Walking through a minibinder design series against protein archease

The target is protein archease from the Asgard group, and the binder is a minibinder of 65 residues.

Target sequence: MERGFKFHEHTADITIECWAPDLIEAFEQAAIATFEVILDTSTVAPKDTVDISVTGIDLEELLVEWIGELIALIDINSQFYSKFQVDHIEATLDGYLLEARALGEKIDHEKHDTRTEVKAMTYADMKIIQEPNRTTLWFTLDL
Starting binder sequence: NIEEYVERLVKFYKEYVKEYAYLVRQLRRDGNGDEAYIEEVDETYISFIYMYRFLARILKALRNQ

Computed backbone of the complex, before any changes:
């Protein structure tokens, strides 16, 4: 598949393998995969937009900050998200800057059938593999 | 005022989250770490994440008054 993700489950965590044609789209796939752990994202209308800006000293920290902030926003905004648009990932003197938008709606427990609570993004088993037409991300979520 | 105080706490805990994430990353890379200590640092990291989220939610509520 040109892009996608796969779950590798364990008792207290879940490892996600995801891929896309480039880094930006791979970061988008990582977000989609993370929310598919949490719930069926097809039940979430992408009607409210939240702007996101994160930084990292390297791509690994950037991924942790990206996914970590999305998880935090569930609590902060009382929202679920189903669409993610990474507008750019920019190299800086001090590392990387990611600016993006997440689209979703307020949590409605009658509408949104949740699967699993995700506690945190982690560095466990993390790999970023960049190839000419394929970027693959491996990361682990603490449940 | 209370909003400014909460804002400083949010920044403080966000900074601690980044520091502890980096610390856990380095401890696991070394491969020689005391696993009990690594787990303790990881638990602290999780607790800082929850504190950050809680304070950020309060800050949002204060700004919407």
């Amino acid at each position: 598949m040109e892009r996608g993700f796969k779950f590798h489950e364990h008792t207290a965590d879940i490892t996600i393998e995801c891929w896309a044609p480039d880094l930006i789209e791979a970061f988008e796939q990582a977000a989609i995969a993370t929310f598919e752990v949490i719930l069926d994202t097809s039940t979430v209308a992408p009607k409210d937009t939240v702007d996101i800006s994160v930084t990292g000293i390297d791509l690994e920290e950037l991924l942790v900050e990206w996914i970590g902030e999305l998880i935090a926003l569930i609590d902060i905004n009382s929202q679920f998200y189903s669409k993610f648009q990474v507008d750019h990932i920019e190299a800086t003197l001090d590392g990387y800057l990611l600016e993006a938008r997440a689209l979703g709606e307020k949590i409605d427990h009658e509408k949104h059938d949740t699967r699993t609570e995700v506690k945190a993004m982690t560095y466990a088993d993390m790999k970023i593999i960049q190839e000419p037409n394929r970027t693959t991300l491996w990361f682990t979520l603490d449940l | 005022n209370i909003e400014e105080y909460v804002e400083r706490l949010v920044k403080f805990y966000k900074e601690y989250v980044k520091e502890y994430a980096y610390l856990v990353r380095q401890l696991r890379r070394d491969g020689n770490g005391d696993e009990a200590y690594i787990e303790e640092v990881d638990e602290t990291y999780i607790s800082f994440i929850y504190m950050y989220r809680f304070l950020a939610r309060i800050l949002k509520a204060l700004r919407n008054q």

Every structure and every outcome described here was computed, not measured at the bench.

The first design carries two mutations in helix 2 of the binder: glutamate in place of Asp42 and tyrosine in place of Lys60. The template, meaning the best design so far, is for now the starting design. In this double variant, recognition of the target is predicted to be improved over the template. Asp42 sat close to the target's Asp142, which has the same charge, while Glu42 makes no steady contact. Lys60 packed against the target's Ile76 and hydrogen-bonded to Asn77; Tyr60 packs on Asn77 and Ser78 and hydrogen-bonds to Lys106. A likely reason is that tyrosine offers this polar patch both a ring and a hydroxyl, but the two mutations came together, so neither can be credited alone. Both are carried forward.

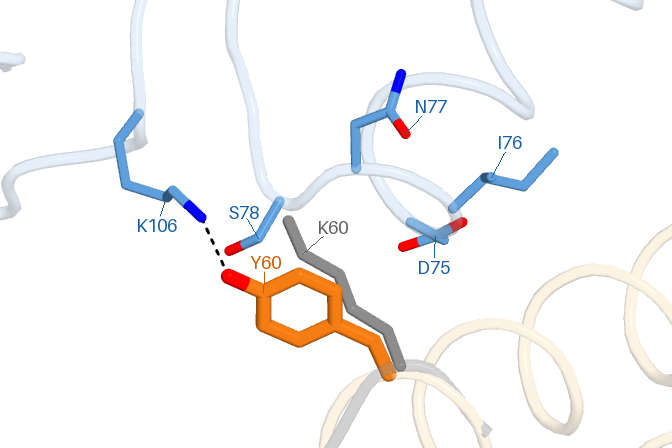
Tyrosine in place of Lys60 near the target's Asp75, Ile76, Asn77, Ser78 and Lys106, with the old side chain in gray, the new one in orange and the target's residues in blue. Throughout, dashed lines are the polar contacts of just the one model drawn; a bond that most other predictions lack is treated as absent in the text.

The next design puts glutamine in place of both Arg28, in helix 1, and Arg53, in helix 2. Now, when it comes to this pair, binding to the target is predicted to get far worse, and the template stays as it was. Arg28 only grazed the target's Ala124. Arg53 did much more: it packed on Ile71 and Asp75, formed a salt bridge with Asp75, and hydrogen-bonded to the backbone of Val118 and Lys119. The variant has no dependable modelled pose, so its new contacts cannot be read. Glutamine is uncharged and cannot form that salt bridge, which probably matters, though this design alone does not separate the two positions.

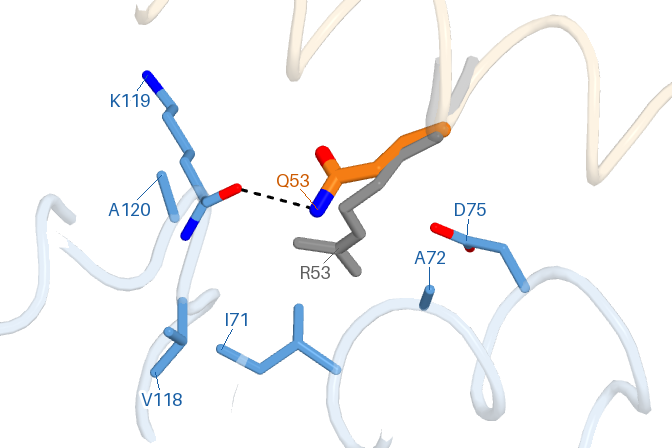
Glutamine in place of Arg53, with the target's Ile71, Ala72, Asp75, Val118, Lys119 and Ala120.

Here a single mutation is made in helix 1: tyrosine in place of Ala21. Its predicted outcome is that it strongly destabilizes the complex with the target, so the template is kept. Ala21 lay lightly against the target's Tyr123. No trustworthy pose is predicted for the variant, so what Tyr21 would touch is unknown. The side chain is far larger than alanine's, and crowding is a reasonable suspicion.

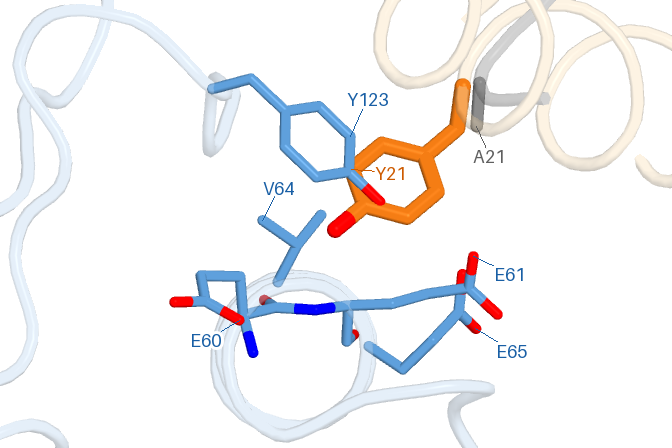
Tyrosine in place of Ala21, laid onto the earlier design's pose, with the target's Glu60, Glu61, Val64, Glu65 and Tyr123.

The following design has glycine in place of Glu19, in helix 1, and phenylalanine in place of Ile49, in helix 2. This variant of the binder is predicted to gain affinity. Position 19 has no steady target contact before or after. Ile49 packed on the target's Ala120, whereas Phe49 reaches Gly68, Ile71, Lys119 and Ala120. The larger nonpolar surface probably helps, but the glycine came along with it and its share is unknown. Elsewhere, the binder's Lys18 gains a salt bridge with the target's Glu65, while Arg25 loses one with Glu61. Both mutations join the template.

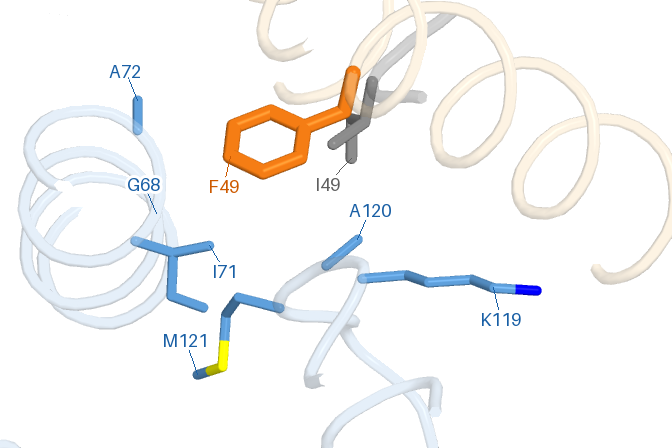
Phenylalanine in place of Ile49, with the target's Gly68, Ile71, Ala72, Lys119, Ala120 and Met121.

Next comes valine in place of Ile46, in helix 2. After this mutation, the binder is predicted to hold on to the target about as tightly as the template does, and the template is left unchanged. Ile46 packed on the target's Ala120, Thr122 and Asp142; the smaller Val46 keeps Ala120 and Asp142 but gives up Thr122. Polar contacts made by the binder's Lys18 and Ala21 also disappear from the model. Valine is still nonpolar and branched, which may be why the swap is tolerated.

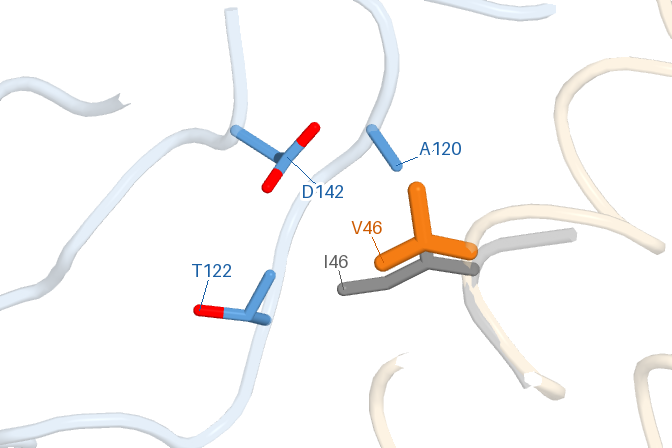
Valine in place of Ile46, with the target's Ala120, Thr122 and Asp142.

Tyrosine in place of Ala21 now returns, this time on the newer template. In this variant, recognition of the target is predicted to be poorer than in the template, which therefore stands. Ala21 hydrogen-bonded through its backbone to the target's Tyr123. Tyr21 instead hydrogen-bonds to Asp58 and packs on Glu61 and Tyr123. Those are real additions in the model, yet neighbors lose out: the binder's Arg25 no longer packs on Asp58, Glu42 loses its hydrogen bond to the backbone of Tyr123, and Phe49 leaves Lys119. The bulky ring probably costs more around it than it earns.

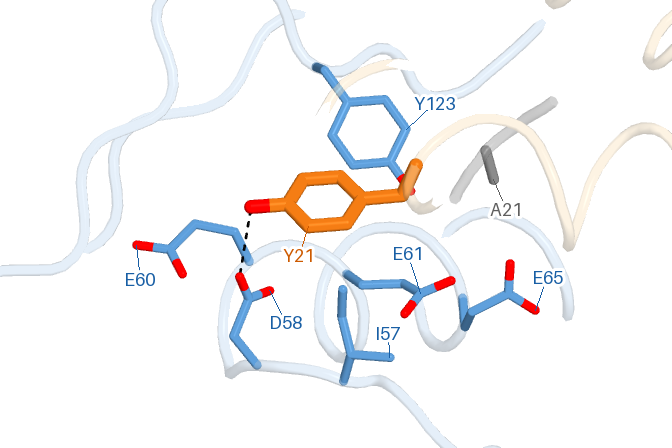
Tyrosine in place of Ala21, with the target's Ile57, Asp58, Glu60, Glu61, Glu65 and Tyr123.

Another pair follows: histidine in place of Val24, in helix 1, and tryptophan in place of Tyr52, in helix 2. Now, when it comes to these two together, binding to the target is predicted to get worse, and neither is kept. Val24 packed on the target's Tyr123, which His24 hardly meets. Tyr52 and Trp52 both pack on Ala72. The more polar histidine may suit the ring of Tyr123 less well than valine, but the pair was not split, so tryptophan may also contribute.

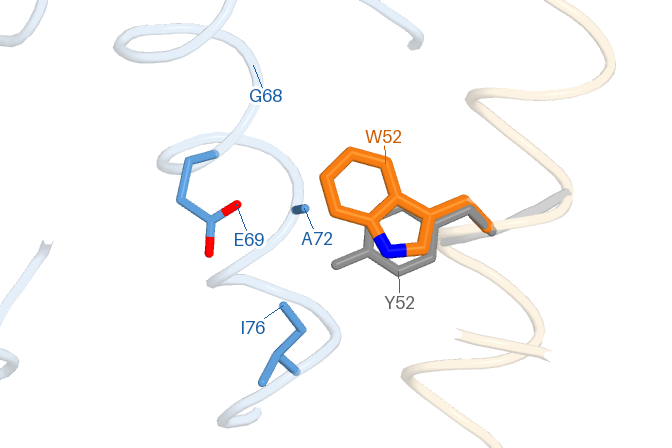
Tryptophan in place of Tyr52, with the target's Gly68, Glu69, Ala72 and Ile76.

This design changes two helix 2 positions: aspartate in place of Glu42 and phenylalanine in place of Ile46. The predicted outcome is that the pair destabilizes the complex with the target, and the template remains. Glu42 packed on the target's Thr122 and Tyr123 and hydrogen-bonded to the backbone of Tyr123; Asp42 makes no steady contact. Phe46 touches the same residues as Ile46 did: Ala120, Thr122 and Asp142. Aspartate carries the same charge on a shorter side chain, so lost reach is a plausible cause, though phenylalanine's part is not isolated.

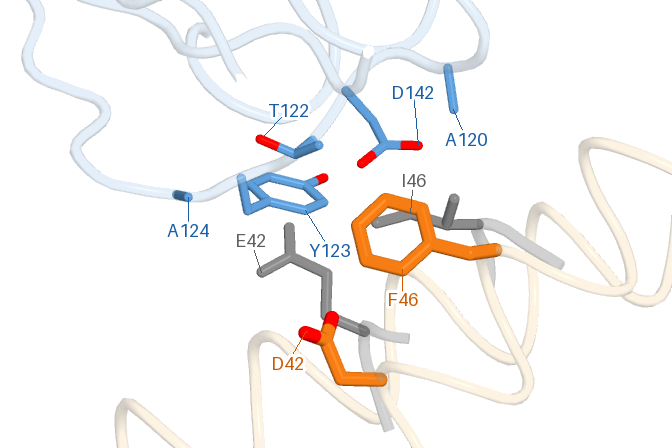
Phenylalanine in place of Ile46 and aspartate in place of Glu42, with the target's Ala120, Thr122, Tyr123, Ala124 and Asp142.

Two arginines of helix 2 change next, with leucine in place of Arg53 and lysine in place of Arg57. This variant of the binder is predicted to lose a great deal of affinity, and the template is retained. Both arginines packed on the target's Asp75 and formed salt bridges with it, and Arg53 also hydrogen-bonded to the backbone of Val118 and Lys119. The variant yields no reliable pose. Leucine has no charge to offer Asp75, which is the simplest explanation; the effect of lysine at position 57 remains open.

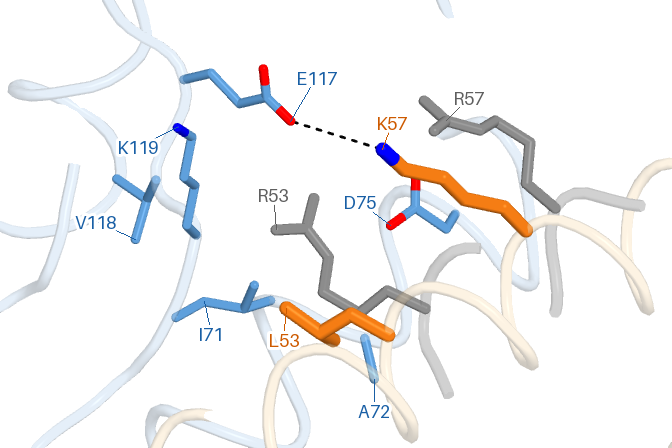
Leucine in place of Arg53 and lysine in place of Arg57, with the target's Ile71, Ala72, Asp75, Glu117, Val118 and Lys119.

A smaller step comes next, leucine in place of Ala56, in helix 2. After this mutation, the binder is predicted to hold on to the target about as tightly as the template does, so the template does not change. Ala56 packed on the target's Asp75 and Ile76, and Leu56 adds Ala72. The binder's Lys18 and Ala21 lose polar contacts, while Glu42 and Tyr45 gain hydrogen bonds to the target's backbone. These gains and losses may roughly cancel.

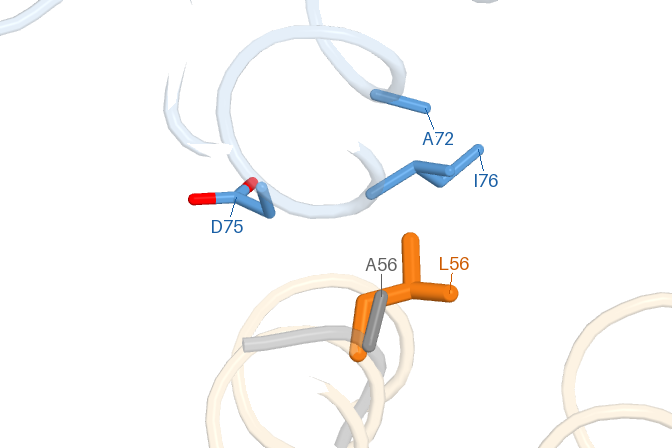
Leucine in place of Ala56, with the target's Ala72, Asp75 and Ile76.

Position 56 changes again, now to glutamate in place of Ala56, together with leucine in place of Tyr45, also in helix 2. In this double variant, recognition of the target is predicted to be far poorer than in the template, which is kept. Tyr45 made only light contact with the target's Val64 and Met121, and Ala56 packed on Asp75 and Ile76. No confident model of the variant is available. Glutamate would bring a negative charge toward the negative Asp75, a likely problem, but the loss of Tyr45 could matter too.

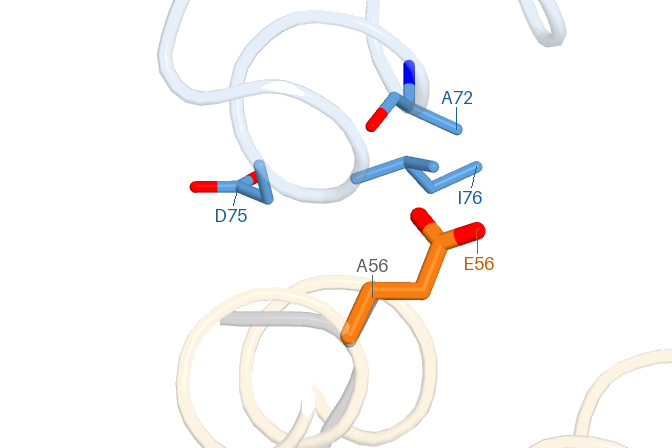
Glutamate in place of Ala56, laid onto the earlier design's pose, with the target's Ala72, Asp75 and Ile76.

Glutamine in place of Arg28, in helix 1, is now tried alone. When it comes to this mutation, binding to the target is predicted to get better, and Gln28 enters the template. Arg28 and Gln28 both pack on the target's Tyr123. Nearby, the binder's Tyr22 and Arg25 now pack on Glu61, while Ile46 loses Asp142 and Tyr50 loses Glu117. These mixed changes do not clearly explain the gain. The result does suggest that, in the earlier double glutamine design, the trouble came mainly from position 53.

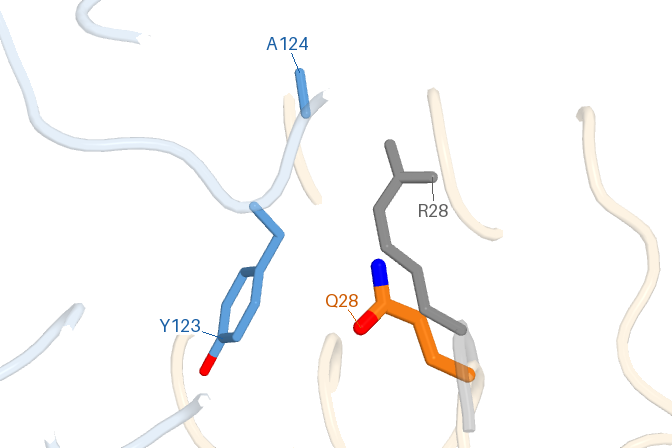
Glutamine in place of Arg28, with the target's Tyr123 and Ala124.

The next design puts lysine in place of Gln28 and alanine in place of Glu42. Its predicted outcome is that it destabilizes the complex with the target, and the template stays. Lys28 still packs on the target's Tyr123. Glu42 had packed on Tyr123 and hydrogen-bonded to its backbone, whereas Ala42 makes no steady contact. Alanine has no polar group in its side chain to replace that hydrogen bond, which probably contributes, but lysine's effect is not separated from it.

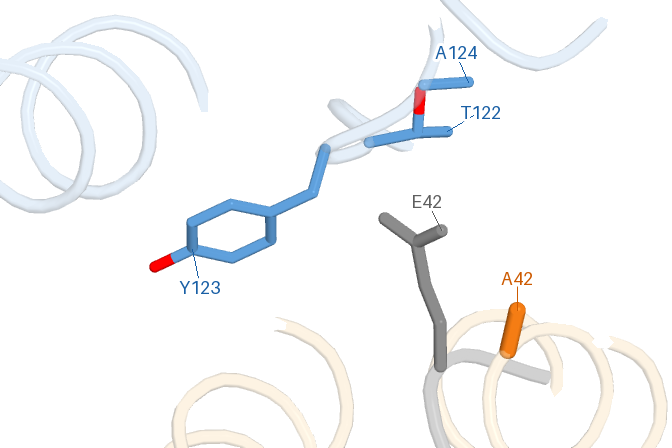
Alanine in place of Glu42, with the target's Thr122, Tyr123 and Ala124.

Tyrosine in place of Ala21 appears once more, paired with lysine in place of Glu39, in helix 2. This variant of the binder is predicted to lose much of its affinity, and the template is unchanged. Position 39 makes no steady target contact with either residue. Tyr21 packs on the target's Ile57, Glu61 and Tyr123 and hydrogen-bonds to Asp58, but the backbone hydrogen bonds of Ala21 to Tyr123 and of the binder's Tyr22 to Glu61 are gone. Crowding by the ring again fits, with lysine's share unknown.

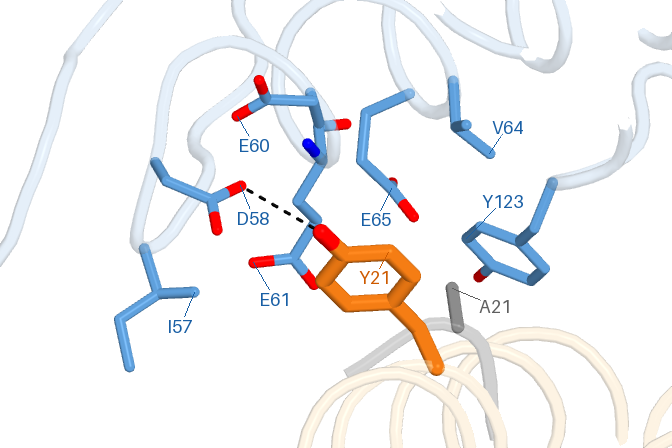
Tyrosine in place of Ala21, with the target's Ile57, Asp58, Glu60, Glu61, Val64, Glu65 and Tyr123.

The same tyrosine in place of Ala21 is then combined with alanine in place of Gly33, in the loop between the helices. After these mutations, the binder is predicted to hold on to the target far more loosely than the template does, so neither is adopted. Position 33 has no steady target contact before or after. Tyr21 packs on the target's Glu61 and Tyr123, while the binder's Tyr22 loses its contacts with Glu61 and Arg25 no longer packs on Asp58. The disturbed neighbors are a plausible cause, though a loop effect cannot be excluded.

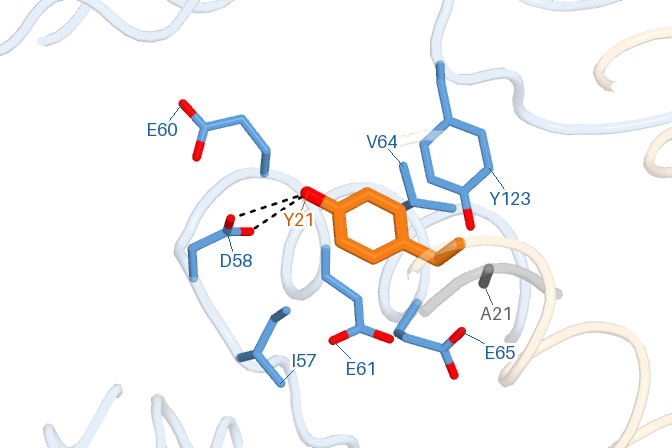
Tyrosine in place of Ala21 in the design that also has alanine in place of Gly33, with the target's Ile57, Asp58, Glu60, Glu61, Val64, Glu65 and Tyr123.

A further pairing joins tyrosine in place of Ala21 to isoleucine in place of Val10, both in helix 1. In this variant, recognition of the target is predicted to be far poorer than in the template, which stands. Position 10 makes no steady target contact with either residue. Tyr21 hydrogen-bonds to the target's Asp58 and packs on Glu61 and Tyr123, yet Tyr22 again loses its backbone hydrogen bond to Glu61, and Arg25 its packing on Asp58. The size of the new side chain remains the likeliest reason, without ruling out a part for isoleucine.

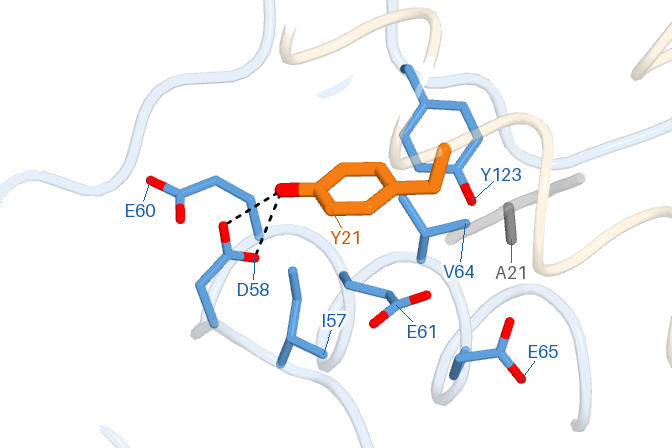
Tyrosine in place of Ala21 in the design that also has isoleucine in place of Val10, with the target's Ile57, Asp58, Glu60, Glu61, Val64, Glu65 and Tyr123.

This design replaces one arginine in each helix, with phenylalanine in place of Arg25 and histidine in place of Arg53. Now, when it comes to this pair, binding to the target is predicted to get far worse, and the template is kept. Arg25 formed salt bridges with the target's Asp58 and Glu60, and Arg53 formed one with Asp75 besides its hydrogen bonds to the backbone of Val118 and Lys119. The variant has no dependable pose. Phenylalanine cannot pair with acids, so lost charge probably weighs heavily, but the two positions are not separated.

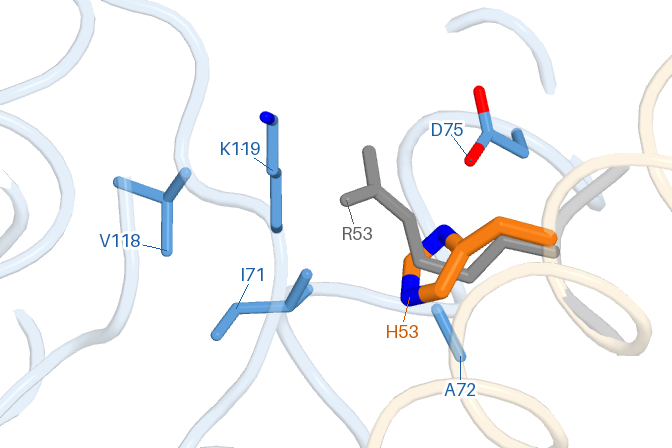
Histidine in place of Arg53, with the target's Ile71, Ala72, Asp75, Val118 and Lys119.

The best design overall is therefore the template that gained Gln28. It differs from the starting design by Gly19, Gln28, Glu42, Phe49 and Tyr60, and is predicted to bind far better than that start.

Best binder sequence: NIEEYVERLVKFYKEYVKGYAYLVRQLQRDGNGDEAYIEEVEETYISFFYMYRFLARILYALRNQ

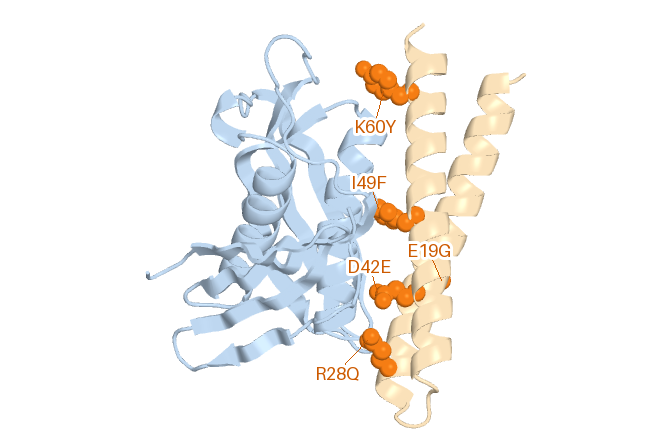
The whole complex, with the target in pale blue, the binder in pale orange and the side chains that differ from the start as orange spheres.

What this target wants, as far as the predictions go, is a pair of helices that answer its acidic residues with positive charge and its nonpolar patches with well-sized nonpolar side chains. Arg53 is the clearest case. It meets the target's Asp75 and the backbone of Val118 and Lys119, and glutamine, leucine and histidine there all came with large predicted losses, though always alongside another mutation. Arg25, facing Asp58 and Glu60, and Arg57, facing Asp75, look worth keeping for the same reason, with less certainty because neither was changed alone. Lys18 pairs with Glu65 in the best model but was never mutated.

Between these charges, the predictions favor a large nonpolar side chain at position 49, where phenylalanine covers Gly68, Ile71 and Ala120, although it arrived with Gly19. Position 46 accepts isoleucine or valine about equally. Position 56 takes alanine or leucine, while glutamate so near Asp75 is best avoided, a caution that rests on a paired design. Tyrosine at position 60 suits Asn77 and Ser78, again on paired evidence.

Around the target's Tyr123, position 21 should stay small: tyrosine there was predicted to be worse every time, alone or in company, even when it made new contacts. Glutamine is favored over arginine at position 28, and valine at position 24 seems safer than histidine. Glutamate at position 42 looks better than aspartate or alanine, though both of those were tested in pairs. The broader lesson is that a new contact is worth having only if the neighboring contacts survive it.